# Nanobody variants against the bacterial methionine sulfoxide reductase MsrB

The target is the peptide methionine sulfoxide reductase MsrB from Bacteria.

Target sequence: MKGKDKIIRTEQEWKNILTPEQYTILREKGTERPFTGKYDLFFEPGTYVCAGCGHELFISDSKFNSGCGWPAFDAPVEKSAIEYKKDKGFGMMRVEILCSNCGGHLGHVFNDGPTETGERYCVNSASLNFKEEETKE

Starting nanobody: QVQLQESGGGLVQAGGSLRLSCAGSGRSISIYDMAWFRQAPGKEREFVSSIDPAGIETVYRDSVKGRFTIARDNAANAVYLQMNSLKPEDTAVYYCAAGDYTTMRGYWGQGTQVTVSS

Modelled complex:
């Protein structure tokens, strides 16, 4: 641990906090059906936080329309917000991305991104909550 | 990689019906979630309907529920959108899309115009 403790909850505690869809995605590593997630075609200014623990993961400036059927970002707020794990299957390697604070499954990252980062973070909408940008008067 | 081509659009009077088709080529669509989107002039592209690979689970935009029906025929490598009780606000270019869970990539057709006159 880098001097910061992760959030630790039992699976029953998670079930009490999360909707069934959120639990399936964040805790059981599910993937939401493409095209249906609330943040797929959503481009409002703000911050995306982990739906499980509220950890800041992405900002709207990094969000782009990939046409992939899931919310896509070209970078997290910082690399340490994300935990990366190899995910192998059928002659293909993917990189799973998880919230570093609670271990919740977010989705996958690919190296075929269209921007200068070269990365495409494909994230389940059910793994995220959106915090809109505050306006000062 | 899969290629998608929509057909069946046209001009129809309000209250009428149209059936859109989306033909897949290059690869089978049987492994993909399939969806219809639409885009009216000056508006954002919006979700219309989707169907899972097995053809069991369907989702509809609220404004089209009860009027539109998505179906798939994996043997014909095709997806359909039956549109009944059409309204002028349904006027748009309709797009077919496929979602690939493995690469988390989407594939899109070129669209077919639907125009509903009052």
């Amino acid at each position: 641990m880098k001097g910061k403790d992760k959030i630790i909850r039992t699976e029953q505690e998670w079930k009490n906090i999360l909707t069934p869809e959120q639990y399936t995605i964040l805790r059981e590593k599910g993937t939401e059906r493409p095209f249906t997630g609330k943040y797929d075609l959503f481009f409002e200014p703000g911050t995306y936080v982990c739906a499980g623990c509220g950890h800041e993961l992405f900002i709207s400036d990094s969000k782009f329309n990939s046409g992939c059927g899931w919310p896509a970002f070209d970078a997290p707020v910082e690399k340490s917000a994300i935990e990366y794990k190899k995910d192998k299957g059928f002659g293909m390697m993917r990189v799973e991305i998880l919230c570093s604070n609670c271990g919740g499954h977010l989705g996958h990252v690919f190296n075929d991104g269209p921007t200068e980062t070269g990365e495409r973070y494909c994230v389940n909408s059910a793994s995220l909550n959106f915090k809109e940008e505050e306006t000062k008067e | 990689q899969v290629q998608l081509q929509e057909s069946g659009g046209g001009l129809v009077q309000a209250g009428g019906s149209l059936r859109l088709s989306c033909a897949g080529s290059g690869r089978s669509i049987s492994i993909y979630d399939m969806a219809w989107f639409r885009q009216a002039p000056g508006k954002e592209r919006e979700f219309v309907s989707s169907i899972d690979p097995a053809g069991i689970e369907t989702v509809y935009r609220d404004s089209v529920k009860g009027r539109f029906t998505i179906a798939r025929d994996n043997a014909a490598n095709a997806v359909y959108l039956q549109m009944n009780s059409l309204k002028p606000e349904d006027t748009a270019v309709y797009y077919c899309a496929a979602g690939d869970y493995t690469t988390m990539r989407g594939y899109w057709g070129q669209g077919t115009q639907v125009t509903v006159s009052s």

The structures and the effects of mutations on binding were all computed, and none was measured.

## CDR1, CDR2 and CDR3 around Phe35 and Arg120

The first variant, S50L/D52Y, changed two CDR2 residues of the starting design, which served as the first baseline. It was disfavored by the calculation, and the baseline stayed as it was. Ser50 had sat at the edge of target Arg33 and Thr36, and Asp52 at the edge of Arg33. Leu50 packed against target Phe35 and Thr36, and Tyr52 lay against Arg33, but the binder's framework Phe47 lost its contact with Phe35. Replacing Asp52 also took a negative charge away from Arg33, which may have contributed.

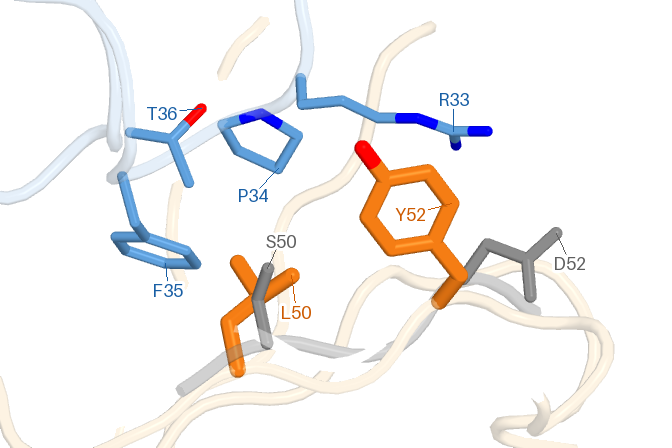
S50L/D52Y near target Arg33, Pro34, Phe35 and Thr36, with the old side chains in gray, the new ones in orange and the target residues in blue. Here and below, any dashes link polar atoms that lie close in one sampled model; the discussion ignores those that don't recur across predictions.

A98F/R105N altered two CDR3 positions. Predicted affinity was much lower, so the baseline was kept. Ala98 had only grazed target Phe35, while binder Arg105 sat near target Arg120, a pairing of like charges. The model gave no reliable placement for this variant, so its contacts cannot be compared. Asn105 would have relieved the repulsion, so the known contacts do not explain the drop.

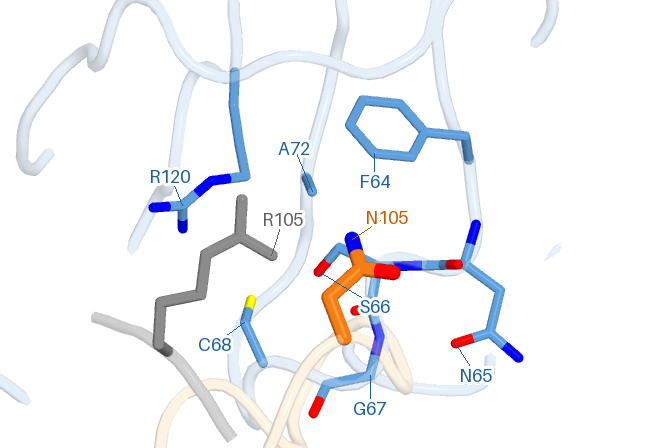
R105N laid onto the earlier design's pose, with target Phe64, Asn65, Ser66, Gly67, Cys68, Ala72 and Arg120.

S50R/D52G returned to CDR2, and its predicted affinity was lower than that of the unchanged baseline. The Arg50 side chain hydrogen-bonded to the backbone of target Phe35 and packed on Thr36, while Gly52 stayed at the margin of Arg33. Thr102 gained a contact with target Phe90, but Phe47 again lost Phe35. A likely reason is charge: the pair added a positive side chain and removed a negative one close to target Arg33.

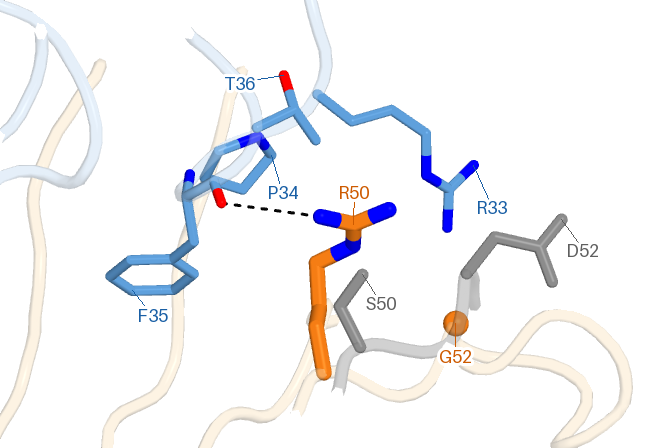
S50R/D52G with target Arg33, Pro34, Phe35 and Thr36.

A35W/T102W placed a tryptophan in CDR1 and another in CDR3. The calculation disfavored it, and the baseline carried on. Ala35 had packed on target Phe35; Trp35 spread over Arg33, Pro34, Phe35 and Thr36. Thr102 had touched Met92; Trp102 reached Lys88, Gly89, Phe90, Met92 and Arg94, and kept its backbone hydrogen bond to Arg94. Binder Gly106 also gained a backbone hydrogen bond with Cys68. Against this, Asp33 lost its packing on Pro34, Phe37 lost Leu41 and Phe47 lost Phe35. The two bulky side chains may have cost more in neighboring contacts than they added.

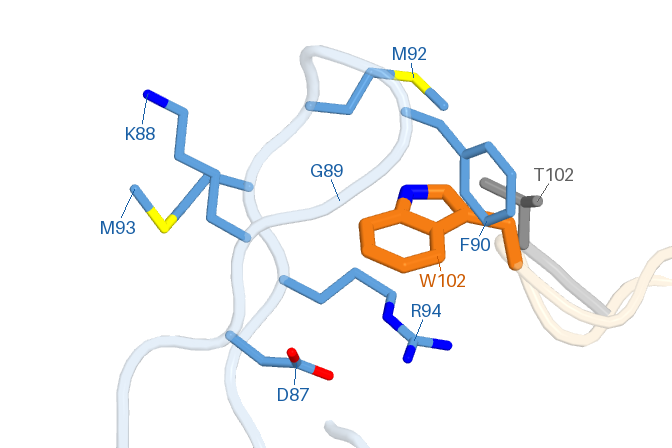
T102W with target Asp87, Lys88, Gly89, Phe90, Met92, Met93 and Arg94.

## CDR3 from Gly99 to Ala106

Y101T/G106A made one CDR3 side chain smaller and another slightly larger. It was favored by the calculation and became the new baseline. Tyr101 had packed on target Thr31, Arg33, Pro34 and Trp70, with a backbone hydrogen bond to Arg94; Thr101 kept only the Trp70 contact. Gly106 had hardly met the target, whereas Ala106 packed on Phe35 and Cys68. Val59 also gained Thr36. The added methyl group at 106 may have helped, but the two mutations were not separated.

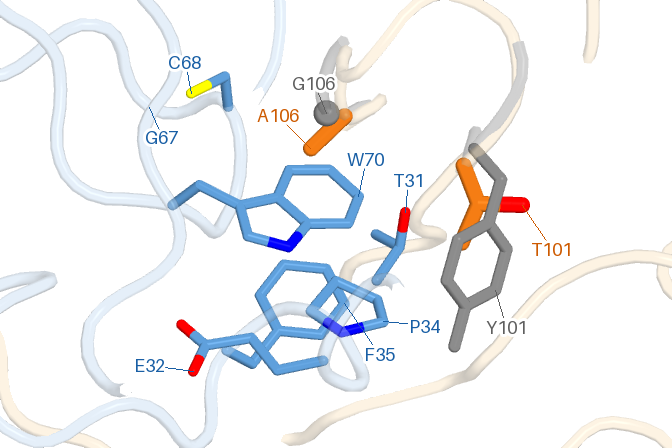
Y101T/G106A with target Thr31, Glu32, Pro34, Phe35, Gly67, Cys68 and Trp70.

I56R/T101Y/M104A was built on that new baseline. Its predicted affinity was lower, and it was not carried forward. Position 56 in CDR2 had no steady contact with the target before or after. Tyr101 packed on target Thr31, Trp70 and Phe90, where Thr101 had met only Trp70. Ala104 still touched Trp70, Phe110 and Cys122 and kept the backbone hydrogen bond to Arg120, as Met104 had. Alanine is much smaller than methionine, so it probably filled this site less well.

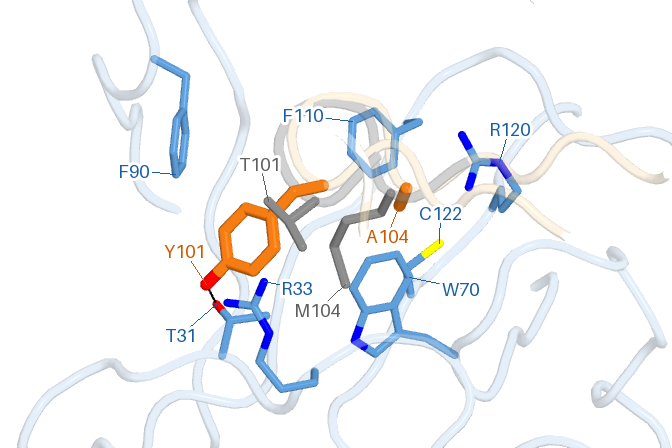
T101Y and M104A with target Thr31, Arg33, Trp70, Phe90, Phe110, Arg120 and Cys122.

T103L/M104W enlarged two neighboring CDR3 side chains. Predicted affinity was higher, and the variant became the baseline. Thr103 had offered only a backbone hydrogen bond to target Arg120; Leu103 kept it and packed on Met92. Met104 had packed on Trp70, Phe110 and Cys122. Trp104 held those contacts and added Thr31, Gly107, His108, Val123 and Asn124, along with a side-chain hydrogen bond to His108, while the backbone bond to Arg120 remained. The broad aromatic ring system of tryptophan plausibly suits this largely nonpolar site, though Leu103 may share the credit.

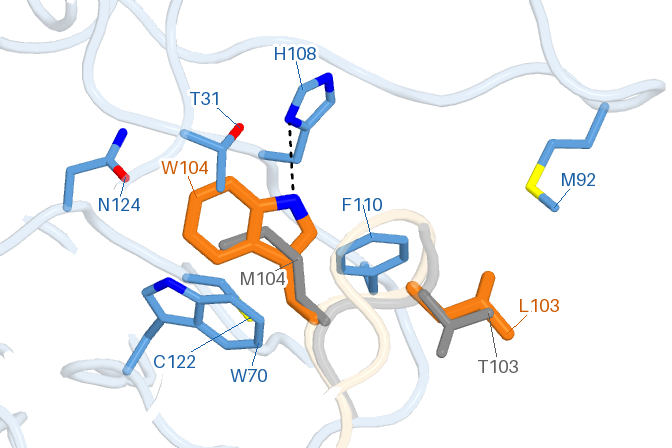
T103L/M104W with target Thr31, Trp70, Met92, His108, Phe110, Cys122 and Asn124.

T101E/R105N was strongly disfavored by the calculation, leaving the baseline in place. There, Thr101 packed on target Trp70, and Arg105 formed a salt bridge with Asp112 despite lying near Arg120. No dependable pose emerged for the variant. Asparagine is uncharged and cannot replace that salt bridge, which may be part of the reason; Glu101 was not tested alone.

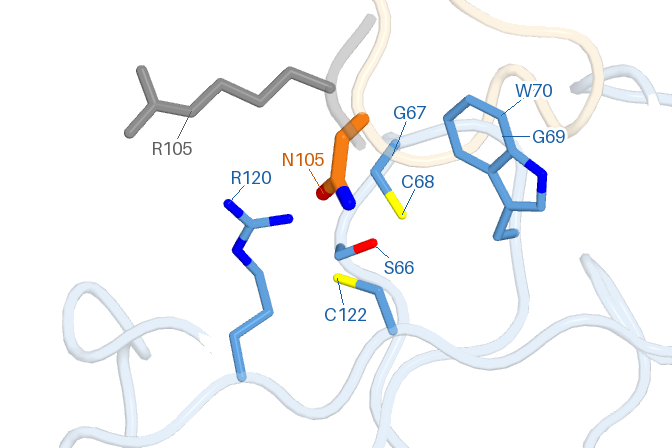
R105N laid onto the earlier design's pose, with target Ser66, Gly67, Cys68, Gly69, Trp70, Arg120 and Cys122.

T101I/R105K changed the same two positions, and predicted affinity was essentially level with the baseline, which was retained. Ile101 kept target Trp70 and added Thr31. Lys105 preserved the salt bridge with Asp112 and the nearness to Arg120, on which it also packed. Keeping a positive charge at 105 probably explains why so little changed.

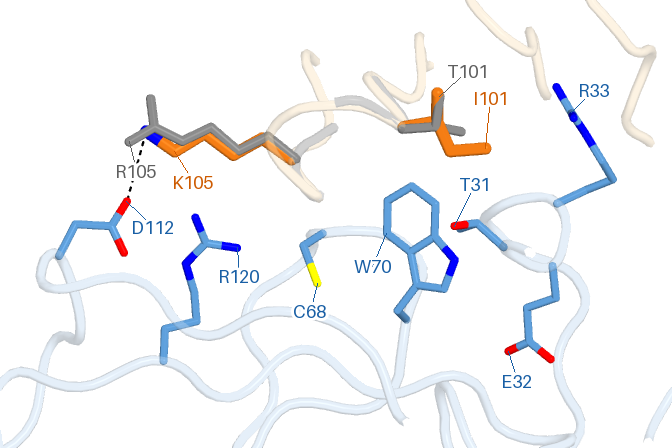
T101I/R105K with target Thr31, Glu32, Arg33, Cys68, Trp70, Asp112 and Arg120.

I56D/T102I/W104G had a much lower predicted affinity than the baseline, which stood. Asp56, like Ile56, made no steady contact. Ile102 matched Thr102, packing on target Phe90 and Met92 with the backbone hydrogen bond to Arg94. Gly104 retained only the backbone bond to Arg120, losing all of Trp104's packing and its hydrogen bond to His108. The loss of that large side chain is the most likely cause.

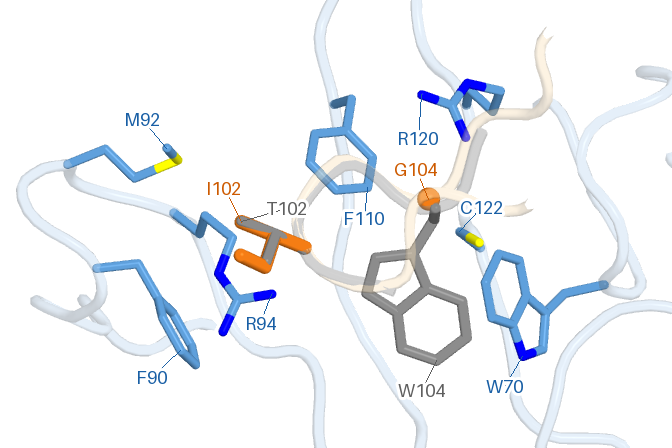
T102I and W104G with target Trp70, Phe90, Met92, Arg94, Phe110, Arg120 and Cys122.

G99Y/R105E was heavily disfavored by the calculation, and the baseline did not change. Gly99 had only skimmed target Pro34 and Phe35, while Arg105 held its salt bridge with Asp112. The variant had no trustworthy pose. Glu105 would carry the same charge as Asp112, so repulsion there is a plausible factor, but the bulk of Tyr99 was not tested separately.

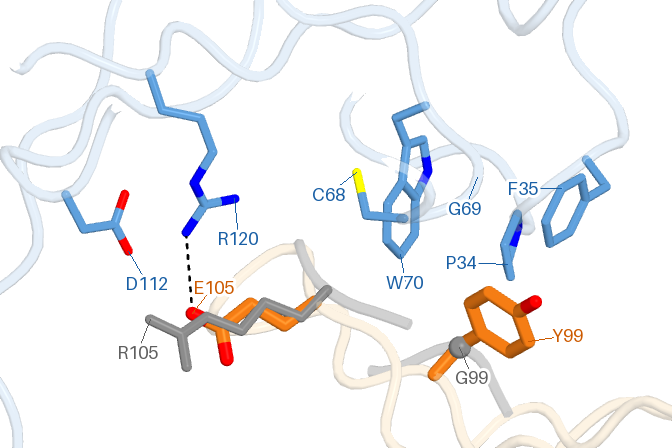
G99Y/R105E with target Pro34, Phe35, Cys68, Gly69, Trp70, Asp112 and Arg120.

D100Y/R105Y put two tyrosines into CDR3. Predicted affinity fell far below that of the baseline, which was kept. Asp100 had made only marginal contact with target Trp70, and Arg105 had paired with Asp112. Again the model could not settle on a pose. Tyrosine is neutral and cannot stand in for the salt bridge, which may account for some of the loss.

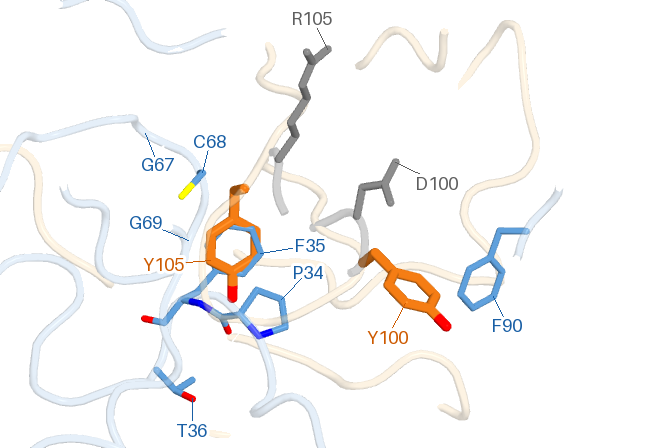
D100Y/R105Y laid onto the earlier design's pose, with target Pro34, Phe35, Thr36, Gly67, Cys68, Gly69 and Phe90.

## CDR1 and CDR2 around Arg33, with CDR3 positions 101 and 104

D33N/E57K/W104F touched all three CDRs. It was strongly disfavored by the calculation, so the baseline remained. Asp33 and Glu57 had each formed a salt bridge with target Arg33. Asn33 kept only packing on Arg33 and Pro34, and Lys57 was left at the edge of Arg33. Phe104 still packed on Thr31, Trp70, His108, Phe110 and Cys122, but lost Gly107, Val123, Asn124 and the side-chain hydrogen bond to His108. Phe47 and Val59 lost Thr36. Removing both negative charges beside Arg33 probably hurt, though the share due to Phe104 is unknown.

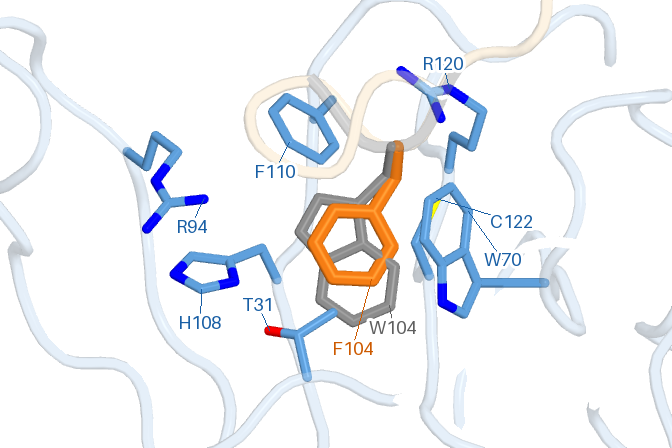
W104F with target Thr31, Trp70, Arg94, His108, Phe110, Arg120 and Cys122.

S50W/A54S/E57R revised CDR2. Predicted affinity was higher, and this variant became the baseline. Ser50 had barely met target Arg33 and Thr36; Trp50 packed on Arg33, Phe35 and Thr36, and its side chain hydrogen-bonded to the backbone of Pro34. Position 54 had no steady contact either way. Arg57 gave up Glu57's salt bridge with Arg33 and found no steady partner. Thr101 gained Pro34, while Phe47 lost Phe35 and Thr36, and Val59 lost Thr36. The large aromatic surface of Trp50 may have outweighed these losses.

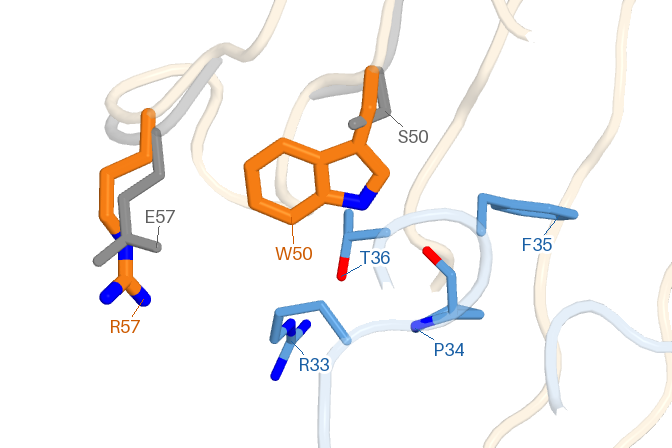
S50W and E57R with target Arg33, Pro34, Phe35 and Thr36.

W50Q/T101Y had a lower predicted affinity, and the baseline held. Gln50 kept packing on target Arg33 and the side-chain hydrogen bond to the backbone of Pro34, but lost Phe35 and Thr36. Tyr101 extended from Pro34 and Trp70 to Thr31 and Arg33. Binder Arg57 now lay near Arg33, a like charge, and Phe37 lost Leu41. Glutamine's lack of an aromatic ring may explain the weaker packing at 50.

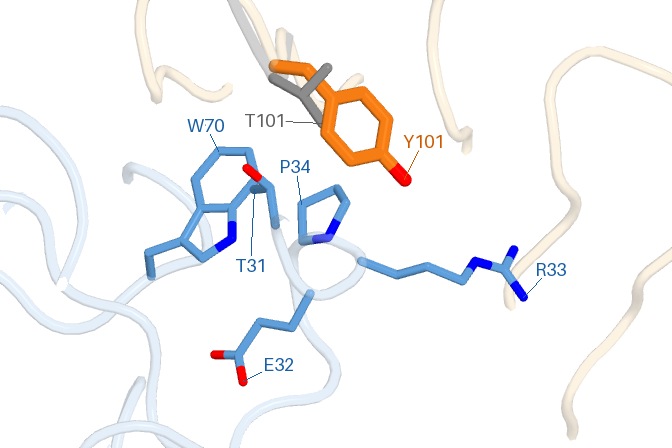
T101Y with target Thr31, Glu32, Arg33, Pro34 and Trp70.

D33E/T101W was disfavored by a wide margin, and the baseline was unchanged. Asp33 had formed a salt bridge with target Arg33 and packed on Pro34, and Thr101 had packed on Pro34 and Trp70. The variant gave no pose firm enough to interpret. Glutamate has the same charge as aspartate, so charge alone does not explain the result.

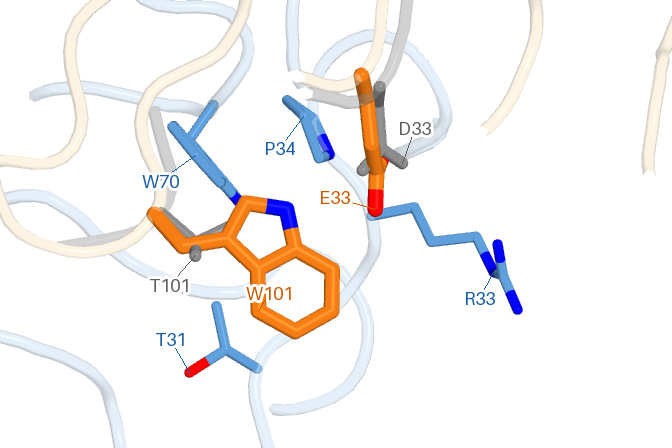
D33E/T101W with target Thr31, Arg33, Pro34 and Trp70.

The best design overall was therefore the S50W/A54S/E57R variant, which also carried Y101T, T103L, M104W and G106A. Its predicted affinity was much higher than that of the starting nanobody.

Best design: QVQLQESGGGLVQAGGSLRLSCAGSGRSISIYDMAWFRQAPGKEREFVSWIDPSGIRTVYRDSVKGRFTIARDNAANAVYLQMNSLKPEDTAVYYCAAGDTTLWRAYWGQGTQVTVSS

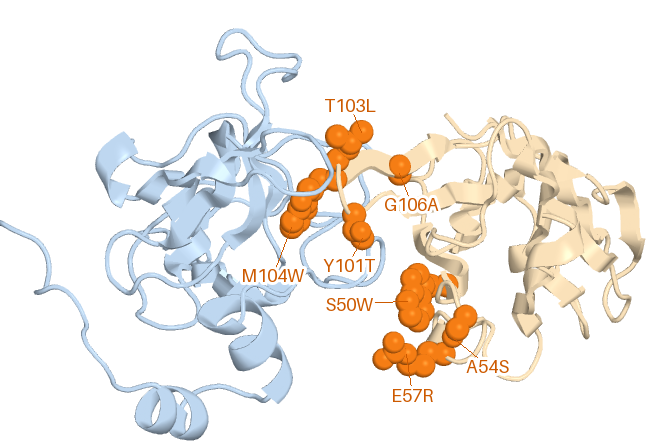
The whole complex of the best design, with the target in pale blue, the binder in pale orange and the side chains that differ from the start as orange spheres.

## What this target wants from a binder

The predictions favor a large aromatic side chain at binder position 104, where tryptophan meets target Trp70, His108, Phe110 and Cys122. Alanine, glycine and phenylalanine there all appeared in variants that lost ground, though always alongside other mutations. Position 50 also appears to suit tryptophan, against Arg33, Phe35 and Thr36; leucine, arginine and glutamine came in less favored pairs.

Position 105 seems to need a positive charge to pair with target Asp112. Lysine was tolerated, whereas every variant with asparagine, glutamate or tyrosine fell sharply, each with a second mutation. Aspartate is the safest choice at 33, facing Arg33, since neither asparagine nor glutamate appeared in a favored variant. A negative charge at 57 looks dispensable when Trp50 is present.

A small or modest side chain, threonine or isoleucine, is the better-supported choice at 101, because tyrosine, tryptophan and glutamate all came in disfavored combinations. Alanine at 106 and leucine at 103 are reasonable, but each was tried only with a partner. Bulky aromatics at 98, 99 and 100 are best avoided for now, with the caution that Arg105 was changed every time they were tried.